Client: My target is a MerR HTH family regulatory protein from Desulfosporosinus, possibly a single domain of it: MREFDSQVMYTAGDVALLINRSRQTILAWDALSDFWEQEHGVRFTPKPVRDNGQRLYSKTQVREIKKFVDSKKSGIMAKAKREMEEKKKGKMSKENKQNWALDRK

My starting nanobody, numbered sequentially along the chain, is: EVQLLESGGGLVQPGGSLRLSCAASGRLSSGTDFAWFRQAPGKERELVSEIYGSGSTYYADSVKGRFTISRDNSKNTLYLQMNSLKPEDTAVYYCNAFDLVGLILYDYWGQGTLVTVSS

Co-folded model of the target and the binder:
Amino acid sequence: MREFDSQVMYTAGDVALLINRSRQTILAWDALSDFWEQEHGVRFTPKPVRDNGQRLYSKTQVREIKKFVDSKKSGIMAKAKREMEEKKKGKMSKENKQNWALDRK
Amino acid sequence: EVQLLESGGGLVQPGGSLRLSCAASGRLSSGTDFAWFRQAPGKERELVSEIYGSGSTYYADSVKGRFTISRDNSKNTLYLQMNSLKPEDTAVYYCNAFDLVGLILYDYWGQGTLVTVSS
């Protein structure tokens, strides 16, 4: 927990502790959200402020992460993770981009 | 330590109105955020509306203009006024209270109240 710009801020480790998850889970959600935002214009979890290499979350953003957990979006998350892993391997079907766009609405 | 008790659910016809209440017992800070969630059969729980400690509000797109969240601090009670109800609003509605004090997360849930919108 740190003070940044006159606000109490929370590290990824702090958020993990608060919501009973691992720090790696918080980092994985941020990475998945970065990927999804780049590919489809939306995030699953809010984008933290970066300070000296650490992710910092506001109280509002911690609440947003908690709402994400409470609402559980498992289906679209699983699809997003598969798509990220396939692109990481350097293998991407051009055909699936069109089908994906239709699914998003 | 804090208990939330919803009331006001019931059966109503499309186009009708209901007012949900959530009475909080115990201590809640002025910074506490309150929310209404709902869960329809076979669906994931979703956020409906939120009122922040600041007084600012949030509404899901599906309920904007039809639902109004409010809070009476003197009675420690949260309300959801639901107008122009649709069959799609049928769900169990849950009251939620959330706050952070340092590294302590306060997250309280009510038992839910059933709202059925059917002709």

What is the site like?

Consultant: It is mostly helical. The target offers a nonpolar patch around Y10, L18 and V62, beside basic K59, R63, K66 and K67, with acidic D14 and D70 nearby. The nanobody meets it through CDR3, parts of the other loops and its framework. Every structure and binding effect here comes from computation, not measurement.

Client: Determine whether binding rises after F98D.

Consultant: No, predicted binding falls sharply. F98, in CDR3, rests against the target's R63 and K66, and with aspartate no reliable pose emerges. Their long stems probably need a nonpolar partner here more than an opposite charge.

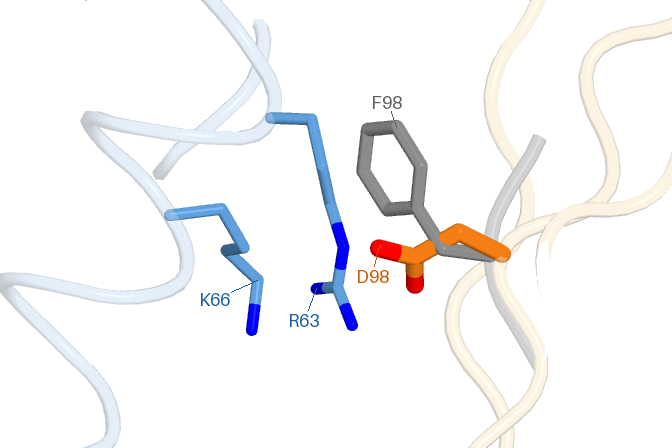
F98D overlaid on the earlier pose near target R63 and K66, with the old side chain gray, the new orange and target residues blue. Here and below, any dashes link polar atoms that lie close in one sampled model; only those that persist from model to model count as bonds in the text.

Client: Does L103I with L105R make this a better binder?

Consultant: No, a far worse one in the prediction, with no dependable pose. In CDR3, L103 lies against target Y10 and D14, and L105 against L18 and K66. Arginine beside K66 may be repelled, but either replacement could be responsible.

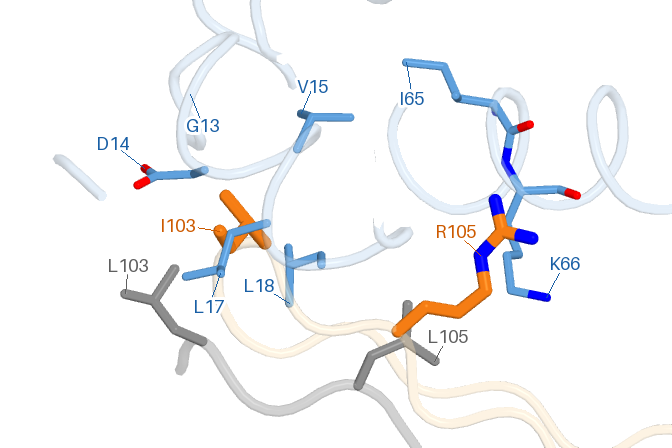
L103I and L105R overlaid on the earlier pose near target D14, L17, L18 and K66.

Client: Is the interaction likely to be reinforced by G31S?

Consultant: Yes, it is predicted to be reinforced, and this becomes the current lead. The CDR1 residue keeps its backbone hydrogen bond to target K59. Elsewhere, binder F98 gains contact with target V62 and binder L103 with target L18, while binder E50 loses its salt bridge to K67. Serine may steady the loop, being less flexible than glycine.

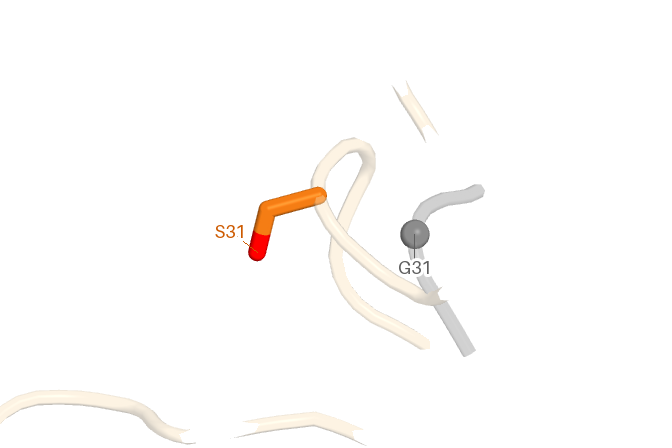
G31S, with no target residue close enough to be drawn.

Client: Describe the change in predicted affinity resulting from F98E with L105K.

Consultant: Predicted affinity falls steeply, and the pose becomes uncertain. F98 covers target K59, V62 and R63, while L105 meets L18 and K66. Charging both positions probably spoils that nonpolar packing, though their shares can't be separated.

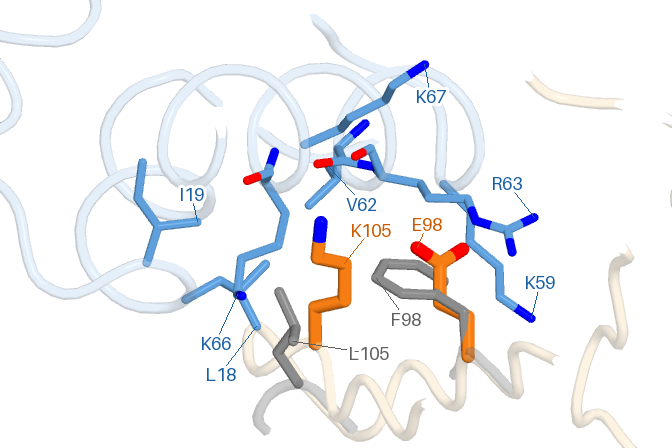
F98E and L105K overlaid on the earlier pose near target L18, K59, V62, R63 and K66.

Client: In what direction, if any, would I104Y with L105N move binding?

Consultant: Far downward, in the model, with no trustworthy pose. CDR3's I104 only grazes target L18, whereas L105 nestles against L18 and K66. Polar asparagine may suit that spot poorly, but the bulky tyrosine could also contribute.

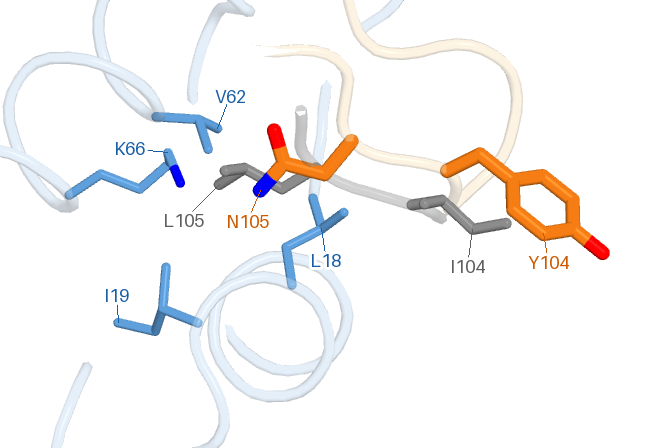
I104Y and L105N near target L18, I19, V62 and K66.

Client: Can I order D107M without worrying about losing binding?

Consultant: On the prediction, yes: binding should improve, and it joins G31S in the current lead. D107, in CDR3, forms a salt bridge with target K66 but sits near the like-charged D70. Methionine packs against K66 instead, and relief from that repulsion plausibly outweighs the lost bridge. Binder W109 also gains contact with target K67, while binder N96 loses its hydrogen bond to R63.

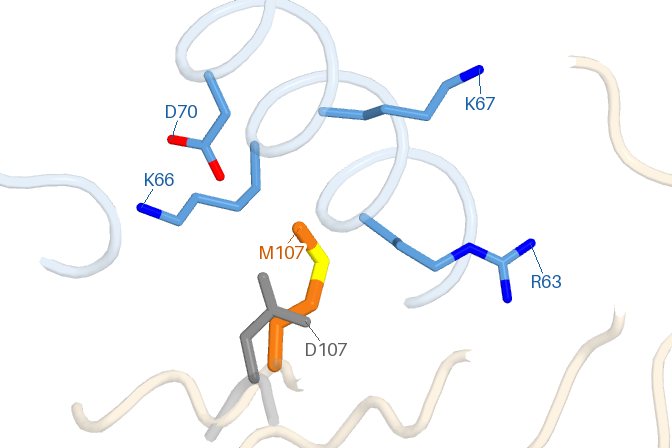
D107M near target R63, K66, K67 and D70.

Client: Determine whether binding rises after F98Y with L103F.

Consultant: No, computed binding falls a long way. Tyrosine hydrogen-bonds to the target backbone at K59 and R63 and still packs on both, but loses V62. At binder position 103, light contact with target L17 and L18 becomes packing on those and D14. The added contacts don't explain the loss.

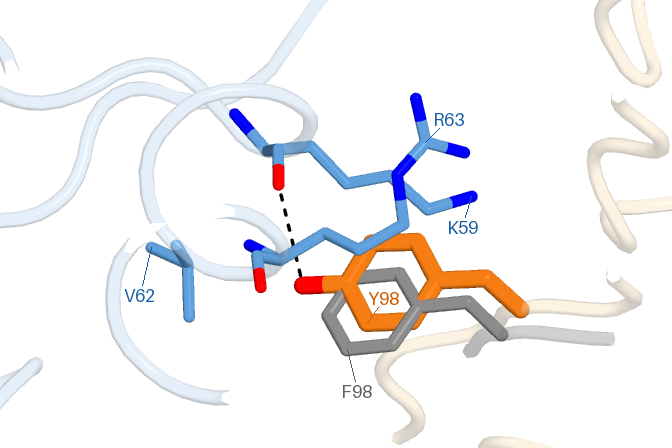
F98Y near target K59, V62 and R63.

Client: Does F98Y alone make this a better binder?

Consultant: No, a worse one by prediction, though less so than the pair, which suggests L103F adds harm there. Tyrosine again trades target V62 for backbone hydrogen bonds, and in both steps binder M107 picks up R63. Accommodating the hydroxyl probably shifts the ring from its best fit.

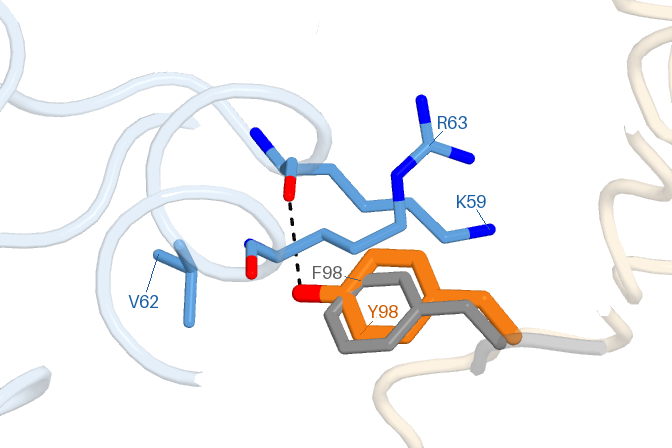
F98Y alone near target K59, V62 and R63.

Client: Is the interaction likely to be reinforced by Y52F with Y58N?

Consultant: Yes, the model has it reinforced, and both CDR2 replacements enter the current lead. Position 52 just brushes target T60 before and after, and position 58 makes no lasting contact either way. The contacts don't account for the gain, and neither replacement can be credited alone.

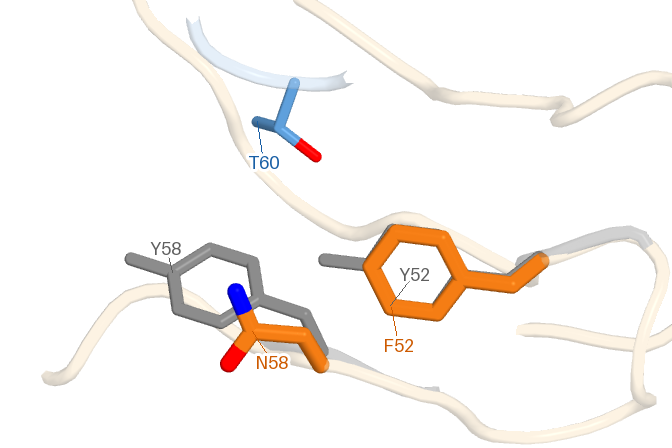
Y52F and Y58N near target T60.

Client: Describe the change in predicted affinity resulting from F98W.

Consultant: Predicted affinity falls heavily, and no convincing pose remains. Tryptophan is aromatic too, but its double ring is probably too big for the space phenylalanine fills among target K59, V62 and R63.

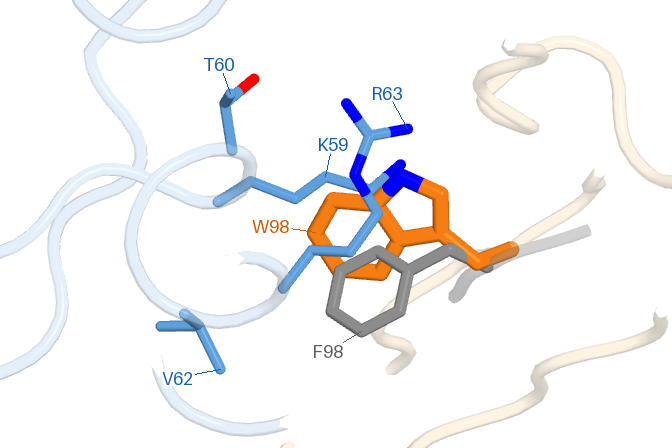
F98W near target K59, T60, V62 and R63.

Client: In what direction, if any, would E50Y move binding?

Consultant: Strongly downward, as computed. E50, in CDR2, makes a salt bridge with target R63, and with tyrosine the pose is unreliable. Losing the charge, adding bulk, or both could be the cause.

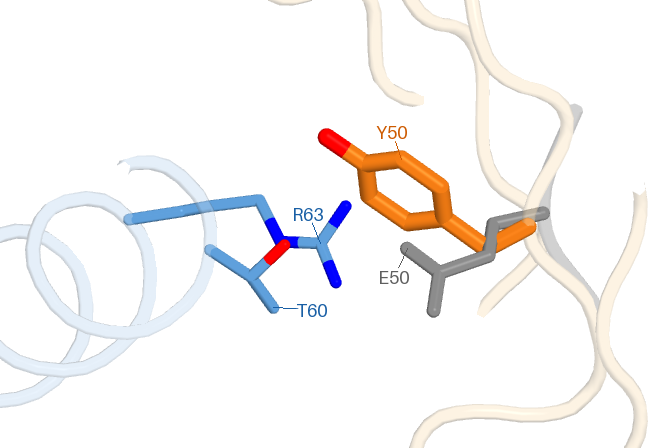
E50Y overlaid on the earlier pose near target T60 and R63.

Client: Can I order L105W without worrying about losing binding?

Consultant: No, binding is expected to drop severely. In the current lead, L105 leans on target K66. Tryptophan keeps that, adds L18 and V62, and hydrogen-bonds to the L18 backbone. Those contacts leave the drop unexplained, though fitting so large a ring may strain the loop.

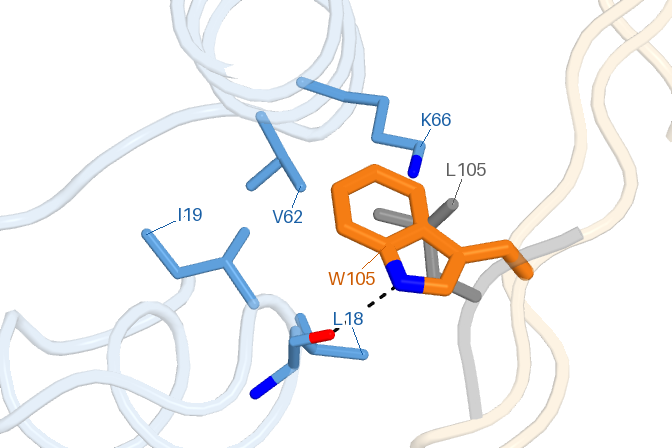
L105W near target L18, I19, V62 and K66.

Client: Determine whether binding rises after D99T with L103V.

Consultant: No, modelled binding falls drastically, without a settled pose. Threonine can't keep the salt bridge from CDR3's D99 to target K59, and valine has less reach than L103 toward target D14 and L18. Either could matter.

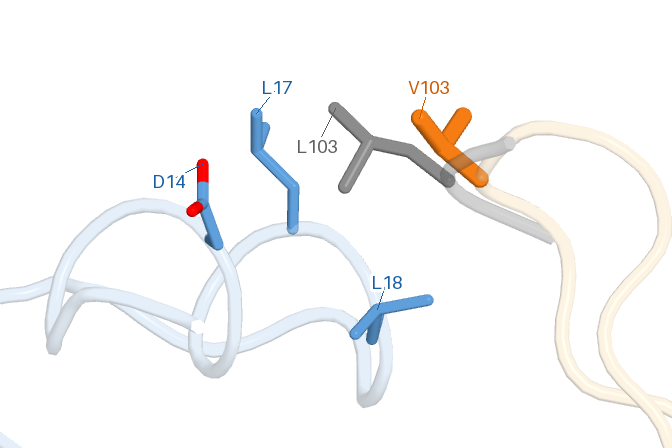
L103V overlaid on the earlier pose near target D14, L17 and L18.

Client: Does N96R make this a better binder?

Consultant: No, a much worse one is predicted, with no credible pose. N96, at the base of CDR3, now only skims target R63. Arginine would bring bulk and positive charge beside that arginine, likely causing crowding or repulsion.

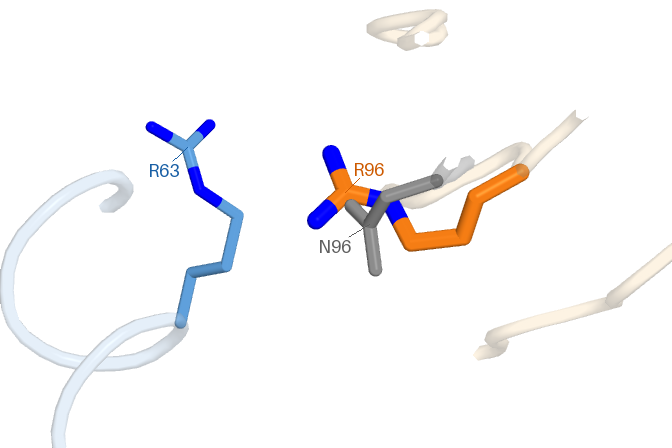
N96R near target R63.

Client: Is the interaction likely to be reinforced by G102L with L103A?

Consultant: No, it is predicted to be badly undermined, and the pose is unresolved. G102 lightly touches target Y10 and may let CDR3 turn in a way leucine resists. Alanine is probably too short to keep L103's packing on target D14 and L18. The two effects can't be told apart.

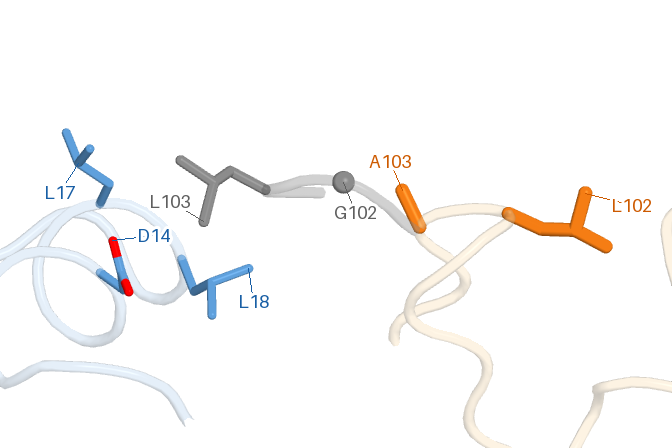
G102L and L103A overlaid on the earlier pose near target D14, L17 and L18.

Client: Describe the change in predicted affinity resulting from F98L with L105V.

Consultant: Predicted affinity falls sharply, with no firm pose. Both side chains stay nonpolar but shrink, one facing target K59, V62 and R63, the other K66. Hydrophobicity without the matching shape seems insufficient at one or both positions.

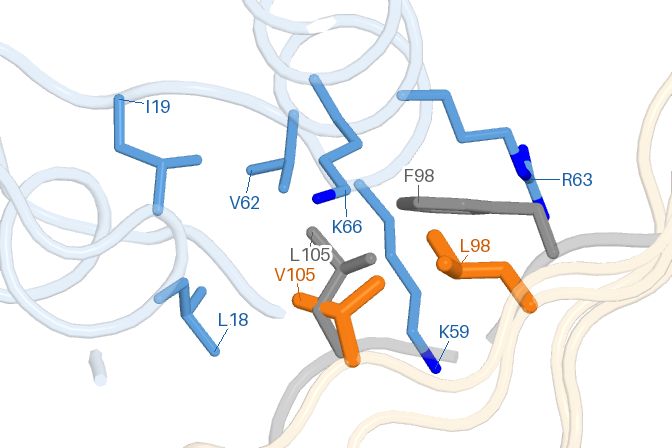
F98L and L105V near target L18, K59, V62, R63 and K66.

Client: In what direction, if any, would L105A move binding?

Consultant: Downward in the prediction, plainly but not drastically. Alanine gives up leucine's packing on target K66 and barely reaches L18, and a new backbone hydrogen bond between binder R45 and target K67 doesn't compensate. With tryptophan also losing, a medium-sized side chain seems to fit best.

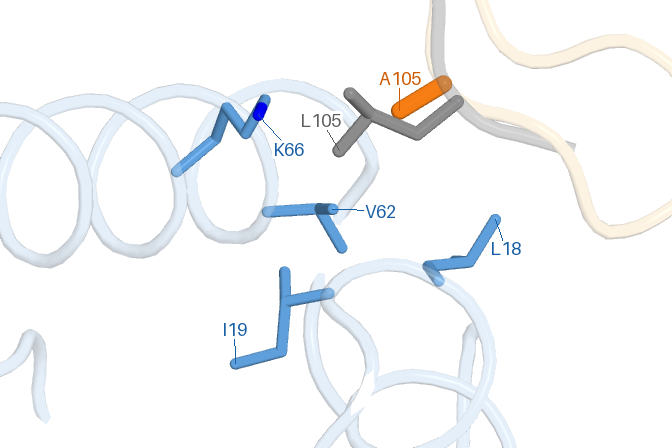
L105A near target L18, I19, V62 and K66.

Client: Can I order S31P without worrying about losing binding?

Consultant: No, predicted binding drops a great deal. The backbone hydrogen bond from position 31 to target K59 disappears, and nothing lasting replaces it. Proline lacks an amide hydrogen and constrains the backbone, so it probably disturbs an arrangement that glycine and serine both allow.

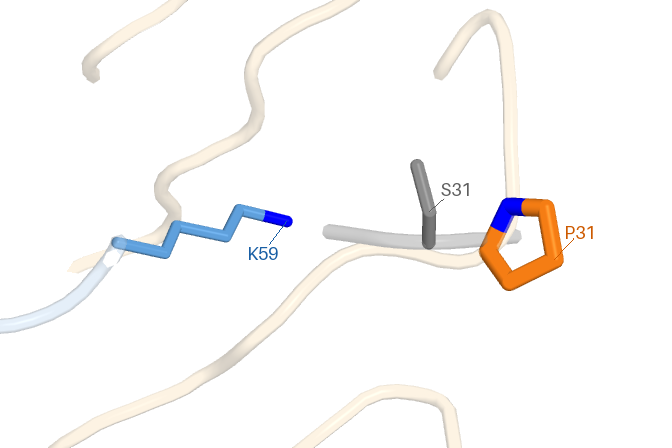
S31P near target K59.

Client: Which design comes out best overall?

Consultant: The one carrying G31S, Y52F, Y58N and D107M, which is predicted to bind far better than the start, with a confidently modelled interface: EVQLLESGGGLVQPGGSLRLSCAASGRLSSSTDFAWFRQAPGKERELVSEIFGSGSTNYADSVKGRFTISRDNSKNTLYLQMNSLKPEDTAVYYCNAFDLVGLILYMYWGQGTLVTVSS

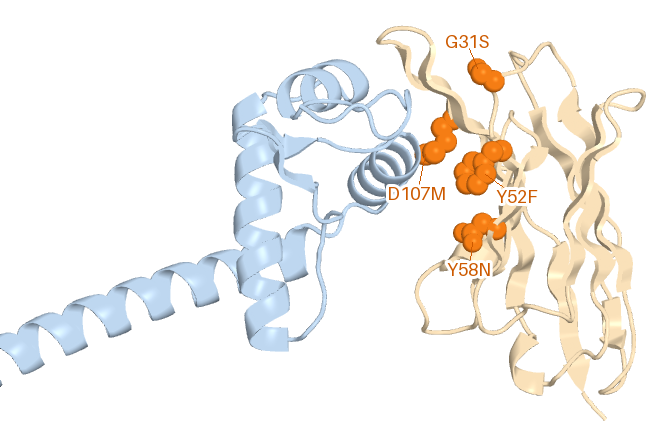
The final complex, target pale blue and binder pale orange, with side chains that differ from the start as orange spheres.

Client: So what does this target want from a binder?

Consultant: The predictions favor a closely fitted nonpolar CDR3 with well-placed acids around it. Binder F98 sits against target K59, V62 and R63, and every alternative tried alone there loses. Binder L100, never varied, covers target Y10, L18, K59 and V62, while L103, changed only in pairs, meets D14 and L18. Target K66 suits leucine at 105 and methionine at 107, and framework F37 and W109 rest on target K67.

Among the polar contacts, binder D33 and D99 pair with target K59, E50 with R63, and E44 with K73, while serine at 31 preserves the backbone bond to K59. The predictions argue against charge at 98, larger rings at 98 or 105, alanine at 105, arginine at 96, tyrosine at 50, proline at 31, and an acid at 107 beside target D70.